The target is a copper ion binding protein from Streptomyces, or possibly one domain of it.

Target sequence: MSTQTITTYAVSGMSCGHCKATLTKVIGELDGVTGVEVDLRAGQVSVSSSTEPDDALIAEVVDEAGYEVTGRA

The binder is an antibody Fv, which starts as: VH: QVQLVQSGAEVKKPGESLKISCKGSGYTFEDHNIGWVRQKPGKGLEWVGIIDIKKEKARYSPSFQGLVTFSADKSSSTAYLQWSSLQASDTAIYYCARGPDGKARHALAVWGQGTTVTVSS VL: QSVLTQPPSASGTPGQRVTISCSGGSSKKGLLFVNWYQQLPATAPKLLIYNADDQASGVSDRFSGSKSGTSASLAISGLQSVDEADYFCAALDFRLRGRLFGGGTKLTVL

In silico complex, binder last:
């Protein structure tokens, strides 16, 4: 049984389905990431990972996608 | 129709300043970042950097940090690339570009025609 | 300065399928936000593929992208003489937190 860590980030600027598809794809490509869930209504992105996520890298990837991490939820 | 139109070719001497422009039309200018890309004669493409028009915040490639300045004027839908002191190695075509519609800002879908900058003694 | 690695040239005959590779310079980590651009002689670049495998608007489905491990590929099927151009990949570099282009591939249609 593998152990997963879920880290949830508050993300501003998400308003449509393209946000979900884009963030799921690019965050899912990061080392150690096993799942990505985007909640557009809550403005949150939950990252499932086998190792502690790199918050700075997540923030950079989200920024390059056109959105902004405002903190951990 | 979405367009980026750049200012005309420039011929300068080393040490001179220069400001070139990139005017956007057919869209809400501040809703998209503007990227700047350099291409030296016979060479490939190089990132110069990107400016967030709405936040007025520029990020420069390390090779250009301190050498160029980005700015924008929202009222005229124009972005600018500026040098305080040109060098012969700045001779190149400079492109501005913007992302596709939507939130995929990491790609450059709409390109200006380029501004040729020639710096020689 | 880090540069994504592309073969400097590629060639094919009309109707063939040609692939062009793109890989990270010094890192074995995956590439992020891989885009492909076509540059015809004396023109601005044109976006073909973004996000590794998504078609840009108005681009022929003869162009496709893929990513596997630490490399990405652009494929051109049904090669035509008008495809003769320079092709550049672009991606985000983890270490530099910046965008990079590949060195470019000159495609010749024989």
């Amino acid at each position: 049984m593998s152990t997963q860590t879920i880290t949830t980030y508050a993300v501003s600027g998400m308003s449509c389905g393209h946000c979900k598809a884009t963030l799921t794809k690019v965050i899912g490509e990061l080392d150690g990431v096993t799942g990505v869930e985007v909640d557009l209504r809550a403005g949150q992105v939950s990252v499932s990972s086998s190792t502690e996520p790199d918050d700075a890298l997540i923030a950079e990837v989200v920024d390059e996608a056109g959105y902004e991490v405002t903190g951990r939820a | 129709q979405v367009q980026l139109v750049q200012s005309g070719a420039e011929v300068k001497k080393p040490g001179e300043s220069l400001k070139i422009s990139c005017k956007g039309s057919g869209y809400t200018f501040e809703d998209h970042n503007i990227g700047w890309v350099r291409q030296k004669p016979g060479k490939g493409l190089e990132w110069v950097g990107i400016i967030d028009i709405k936040k007025e915040k520029a990020r420069y490639s390390p090779s250009f940090q301190g050498l160029v300045t980005f700015s924008a004027d929202k009222s005229s839908s124009t972005a600018y690339l500026q040098w305080s002191s040109l060098q012969a190695s700045d001779t190149a075509i400079y492109y501005c570009a913007r992302g596709p519609d939507g939130k995929a800002r990491h790609a450059l879908a709409v390109w200006g025609q380029g501004t040729t900058v020639t710096v020689s003694s | 300065q880090s540069v994504l690695t592309q073969p400097p040239s590629a060639s094919g005959t009309p109707g063939q399928r040609v692939t062009i590779s793109c890989s990270g310079g010094s890192s074995k980590k995956g590439l992020l936000f891989v885009n492909w651009y076509q540059q015809l002689p004396a023109t601005a670049p044109k976006l073909l593929i973004y996000n590794a495998d998504d078609q840009a608007s108005g681009v022929s489905d003869r162009f496709s992208g893929s990513k596997s491990g630490t490399s990405a590929s652009l494929a051109i099927s049904g090669l035509q003489s008008v495809d003769e151009a320079d092709y550049f990949c672009a991606a985000l570099d983890f270490r530099l937190r910046g965008r990079l282009f590949g060195g470019g591939t000159k495609l010749t249609v024989l």

The site is a largely helical face, with greasy residues (V26, L30, L57, V61, A65) flanked by K25, E29 and an acidic stretch of E60, D63 and E64. Target residues have no prefix, while H: and L: mark the binder's heavy and light chains, numbered sequentially. All structures and binding effects here are computed, not measured, and may be mistaken. Each variant is built on the best design so far and compared with it.

With L:R97Y, predicted binding is about unchanged. This CDR-L3 arginine forms a salt bridge with E60, whereas tyrosine finds no lasting partner. The bridge seems dispensable in the starting design, perhaps because exposed charges are nearly as comfortable in water.

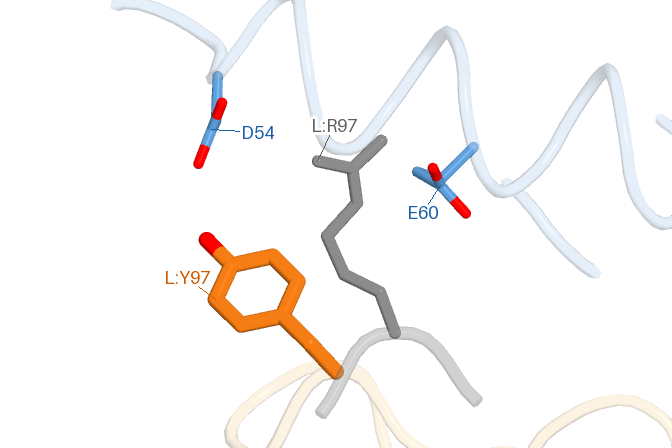
L:R97Y near target D54 and E60, with the old side chain in gray, the new one in orange and target residues in blue. The close-ups each come from a single predicted structure, whose polar contacts are dashed; the text goes by what most predictions agree on, which may be fewer bonds.

The L:F33V variant is modelled as a roughly equivalent binder. In CDR-L1, phenylalanine lies across V26, V61, E64 and A65, while the smaller valine reaches only E64. Salt bridges from H:R59 to E64 and L:R97 to E60 also disappear. The contacts don't explain why so much loss costs so little.

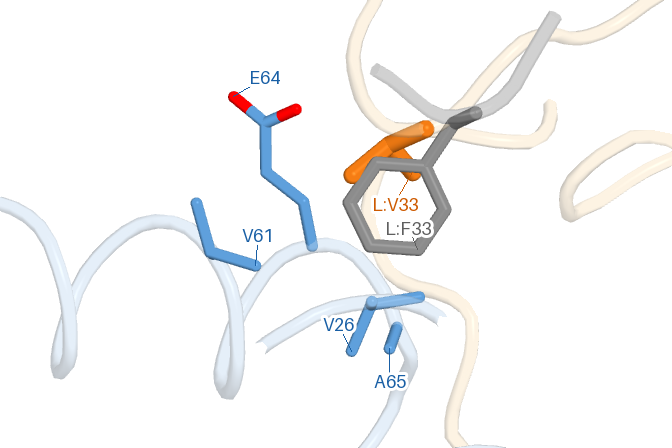
L:F33V with target V26, V61, E64 and A65.

If L:L32F and L:R97F are applied together, binding is expected to stay flat. The CDR-L1 leucine rests against E29, and the larger phenylalanine extends to V26 and L30 as well. L:F97 leans on E60 but cannot pair with its charge. The extra nonpolar contact brings no clear net gain.

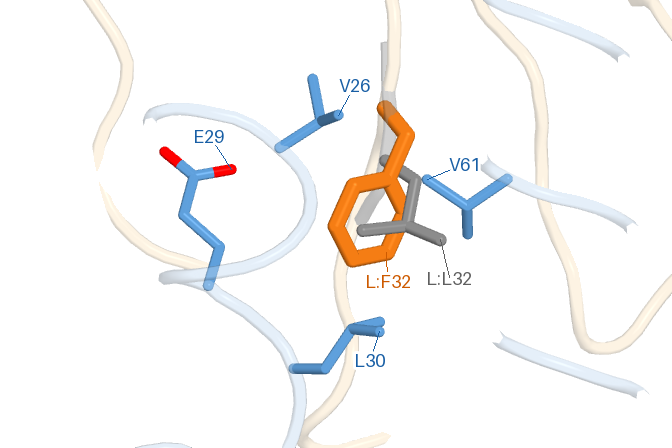
L:L32F with target V26, E29, L30 and V61.

With L:L92S, the model has the binder holding on much as before. This CDR-L3 leucine sits against E64, and serine offers that glutamate a hydrogen bond instead, while L:F94 loses touch with L30. It looks like an even trade.

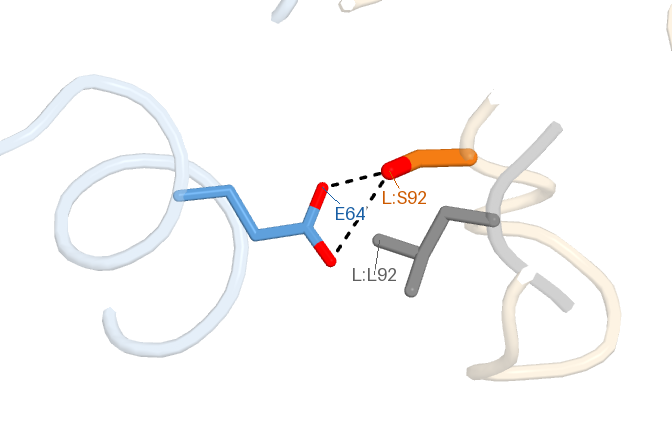
L:L92S beside target E64.

Pairing L:K29S with L:R99L also leaves predicted binding about level. L:29, in CDR-L1, only skims the target as either residue. Leucine at L:99 gives up a CDR-L3 salt bridge with E64, but L:F94 shifts from L30 toward E60 and V61, which may compensate.

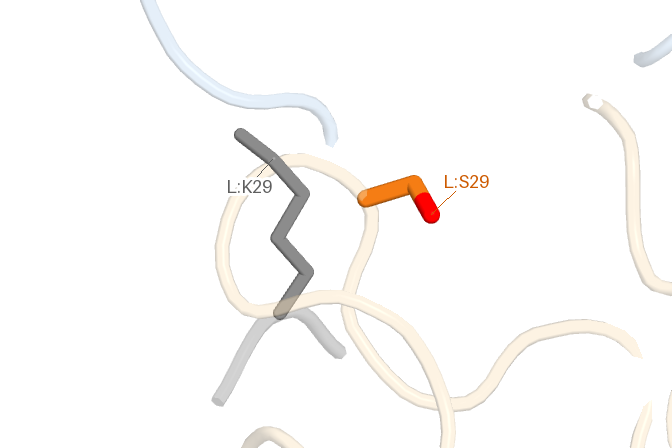
L:K29S, with the old binder laid onto the new pose and no target residue near enough to draw.

The variant with L:N51Y and L:F94L comes out as a comparable binder in the prediction. In CDR-L2, tyrosine keeps the backbone hydrogen bond to K25 but rests against T22 instead of K25. In CDR-L3, leucine covers L30 and L57 just as phenylalanine does. None of the substitutions up to here is kept.

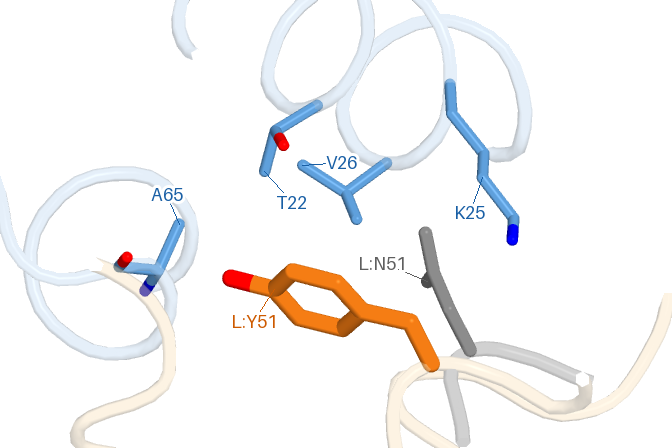
L:N51Y with target T22, K25, V26 and A65.

Apply H:N33F and L:F33Y, and predicted binding goes up sharply. Tyrosine at L:33 keeps the ring against V26, V61 and E64, lets go of A65, and adds a hydrogen bond to the backbone of V61. CDR-H3 resettles too: H:K103 meets G66 and H:R105 forms a salt bridge with E64, while H:K55 and H:R59 lose their bridges to E68 and E64.

A ring that covers greasy surface while anchoring to the backbone is an appealing explanation. H:33, in CDR-H1, makes no stable target contact as either residue, but it could shape nearby loops, so the credit belongs to the pair. Both substitutions are carried forward.

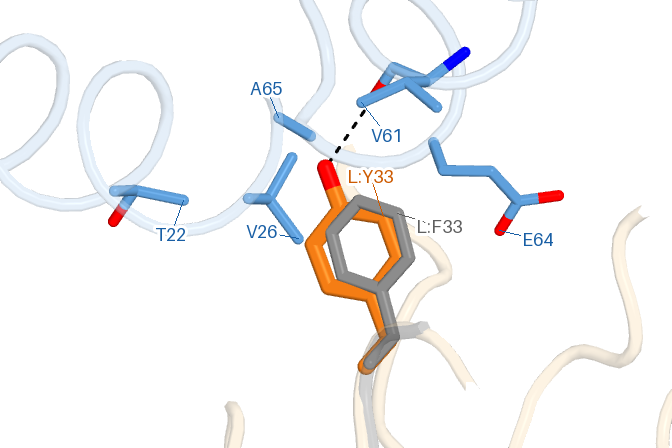
L:F33Y with target T22, V26, V61, E64 and A65.

With L:N51Y and L:F94L on this new background, the binder is expected to bind far less avidly. This time tyrosine loses the hydrogen bond to K25 and only grazes T22, and leucine touches L30 where phenylalanine touched L57. H:R105 also loses its hold on E64. A pair that was harmless earlier is now costly, perhaps because the resettled interface leaves less room to adjust.

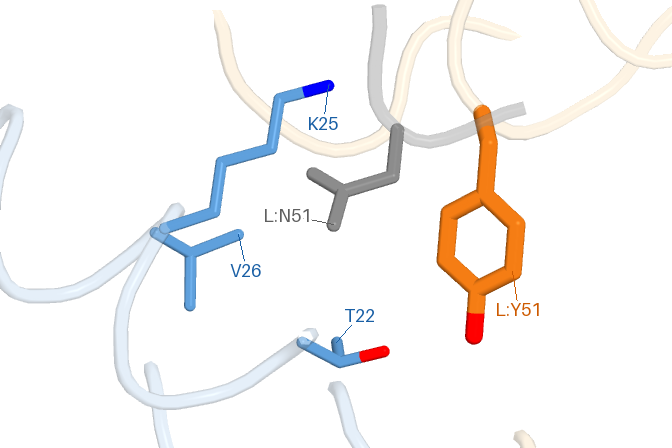
L:N51Y with target T22, K25 and V26.

H:R59F together with L:Y33K weakens predicted binding greatly, and the model can no longer place the binder reliably. The first removes a CDR-H2 salt bridge with E60. The second puts a flexible, charged side chain where a ring covered V26 and V61. Burying charge there is probably unfavorable, though either substitution could be responsible.

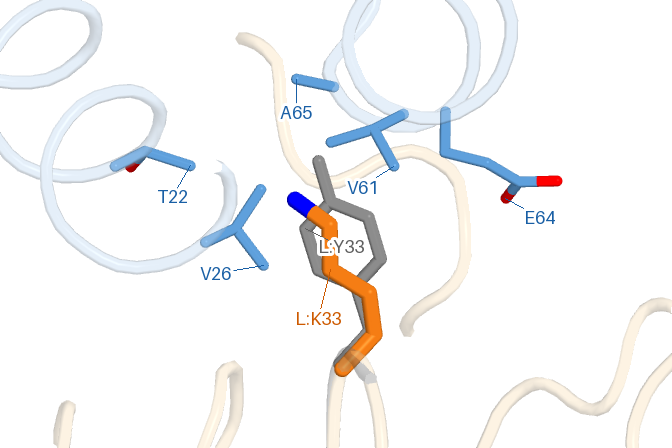
L:Y33K laid onto the earlier design's pose, with target T22, V26, V61, E64 and A65.

The variant combining H:K103R and L:F94P is predicted to be a stronger binder. Arginine lies against G66 as lysine did, and proline keeps phenylalanine's contact with L57. What is new is a salt bridge from L:R97 to target D54. Proline restricts the backbone and may hold CDR-L3 in a useful shape, although its effect cannot be separated from the arginine's. Both join the best design so far.

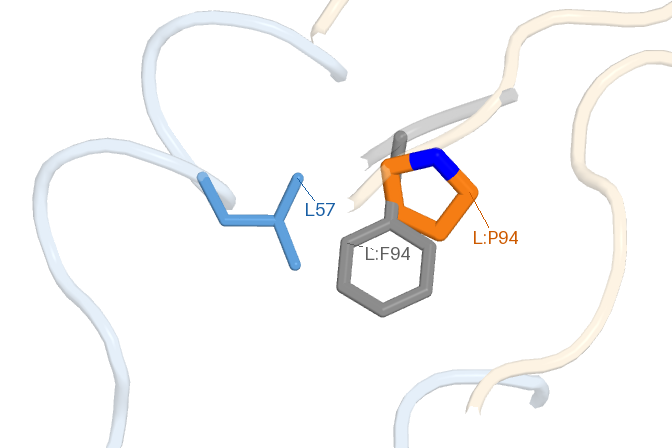
L:F94P beside target L57.

If H:A104L and L:Y50N are introduced, computed binding drops steeply. The CDR-H3 alanine fits against A65, yet the bigger leucine only brushes E64 and A65. In the light chain framework, asparagine loses tyrosine's faint contact with H18. Salt bridges from H:R59 to E60 and from H:R105 to E60 and E64 vanish, suggesting that extra bulk may nudge the heavy chain off the helix.

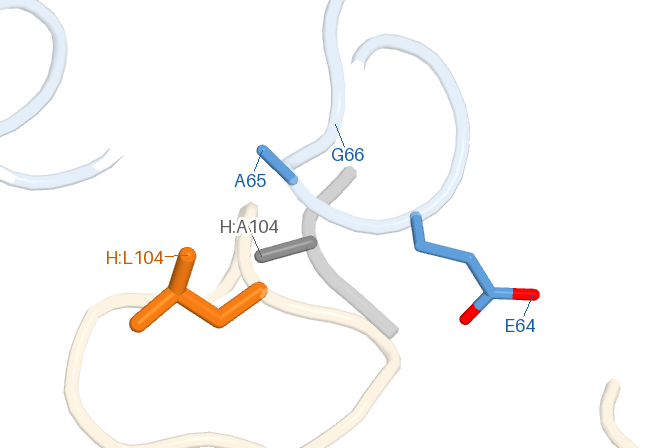
H:A104L with target E64, A65 and G66.

With H:A104D and L:K29R, the binder is likewise predicted to hold the target less avidly. Aspartate trades the A65 contact for a hydrogen bond to H18, while L:29 stays at the fringe near D31. H:K55 regains its bridge to E68, but the same H:R59 and H:R105 bridges break as with leucine. Both H:104 substitutions have companions, yet their shared pattern suggests this spot suits a small, uncharged residue.

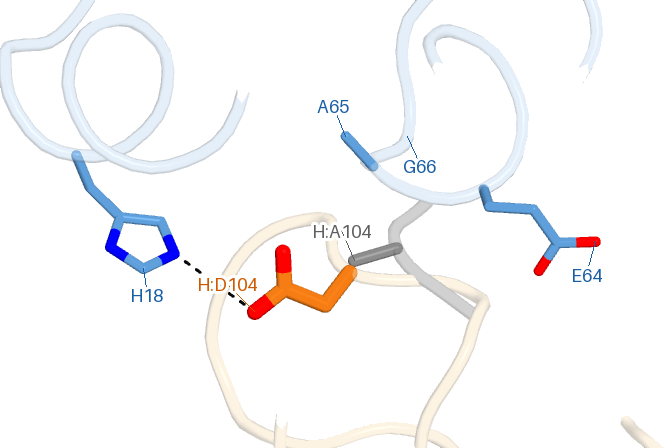
H:A104D with target H18, E64, A65 and G66.

L:L31A plus L:R97L leaves predicted binding much weaker, with no trustworthy model of the complex. The CDR-L1 leucine has only a glancing contact with E29, whereas L:R97 now pairs with target D54 and rests on A56. Replacing that arginine was tolerated when it faced E60, so either its new role matters more or L:L31 is needed to support its own loop.

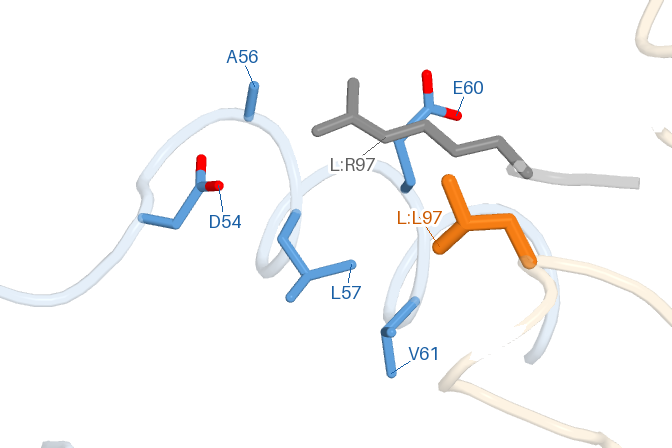
L:R97L with target D54, A56, L57, E60 and V61.

The variant carrying H:R105G and L:L31K is also computed to be a far weaker binder, and its placement is uncertain. H:R105 forms salt bridges with E60, D63 and E64, lies along the latter two, and shares a backbone hydrogen bond with E64. Glycine removes that side chain and probably loosens CDR-H3. However, L:L31 again loses its leucine, this time to a charged residue near E29, so the cause is ambiguous.

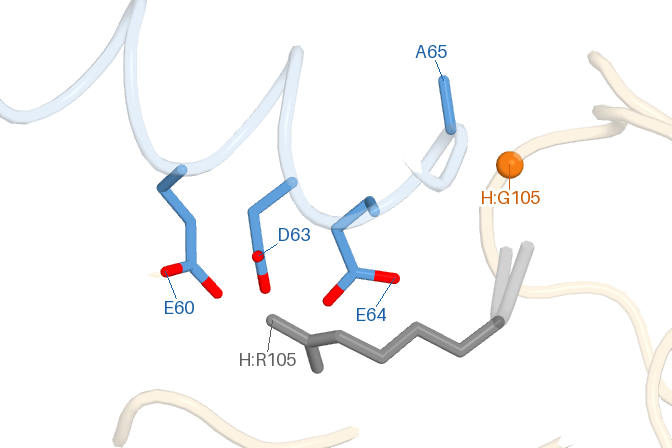
H:R105G laid onto the earlier design's pose, with target E60, D63, E64 and A65.

If L:L32V is applied, modelled binding stays essentially flat. Leucine here touches L30, while the shorter valine touches E29 and L:P94 takes over the L30 contact. Together with the earlier phenylalanine, this suggests that L:32 accepts nonpolar residues of various sizes. The leucine stays.

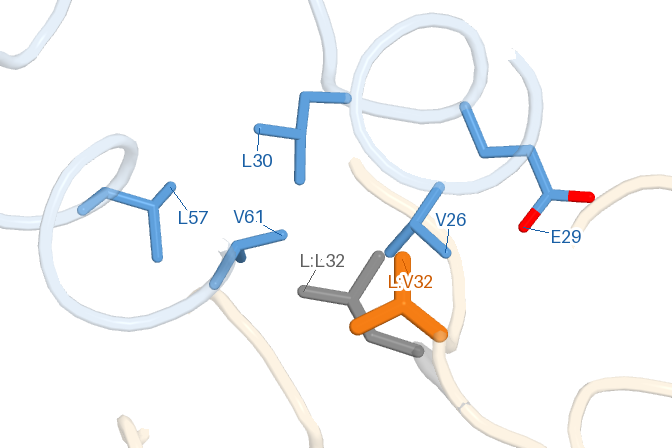
L:L32V with target V26, E29, L30, L57 and V61.

With H:R105Y, the binder is predicted to bind more avidly. Tyrosine gives up arginine's salt bridges, but still lies along D63 and E64, keeps the backbone hydrogen bond with E64, and hydrogen-bonds to D63. Since this substitution is made alone, it shows that the model does not require positive charge here, even facing an acidic patch. A fairly rigid ring with a polar tip may cover the helix at a lower cost in lost water contacts and flexibility. It is kept.

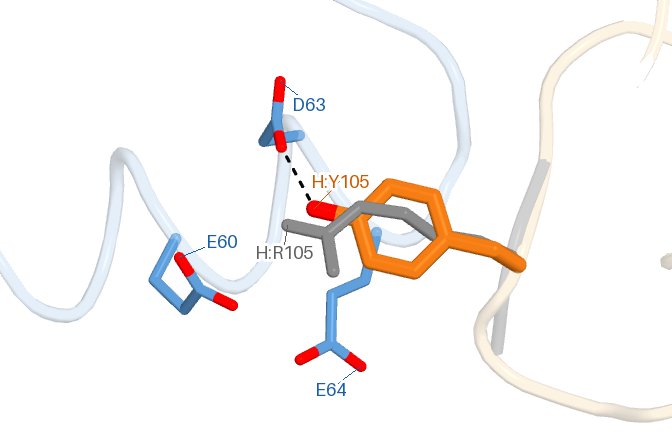
H:R105Y with target E60, D63 and E64.

That makes the best design overall the one carrying H:N33F, H:K103R, H:R105Y, L:F33Y and L:F94P. It has a confidently modelled interface and is predicted to bind far better than the starting design.

Final sequence: VH: QVQLVQSGAEVKKPGESLKISCKGSGYTFEDHFIGWVRQKPGKGLEWVGIIDIKKEKARYSPSFQGLVTFSADKSSSTAYLQWSSLQASDTAIYYCARGPDGRAYHALAVWGQGTTVTVSS VL: QSVLTQPPSASGTPGQRVTISCSGGSSKKGLLYVNWYQQLPATAPKLLIYNADDQASGVSDRFSGSKSGTSASLAISGLQSVDEADYFCAALDPRLRGRLFGGGTKLTVL

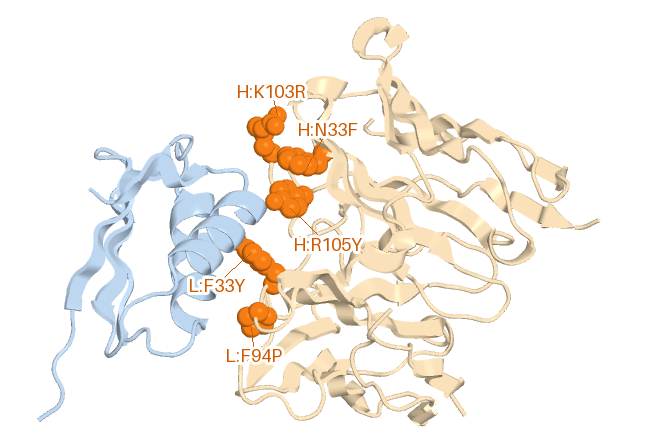
The whole final complex, with the target in pale blue, the binder in pale orange and side chains that differ from the start as orange spheres.

For this target, the predictions favor a binder that covers the greasy face and hydrogen-bonds to exposed backbone. Tyrosine at L:33, favored alongside H:F33, spans V26 and V61 and bonds to the V61 backbone. Nonpolar L:L32 and L:P94 extend the cover to L30 and L57. In CDR-H3, they favor arginine at H:103 against G66, a small alanine at H:104 against A65, and tyrosine at H:105 along D63 and E64, with H:Y105 and H:H106 both bonding to the E64 backbone.

Complementary charges surround this core: H:R59 meets E60 and D63, L:R97 meets target D54, L:R99 meets E64, and L:D53 and L:D54 meet K25, beside the hydrogen bond from L:N51. Still, more salt bridges do not automatically mean better predicted binding. The predictions argue against bulk or negative charge at H:104, charge at L:33, glycine at H:105, and disturbing L:L31 or the settled contacts of H:R59, L:N51 and L:R97, though each of these warnings rests on paired substitutions.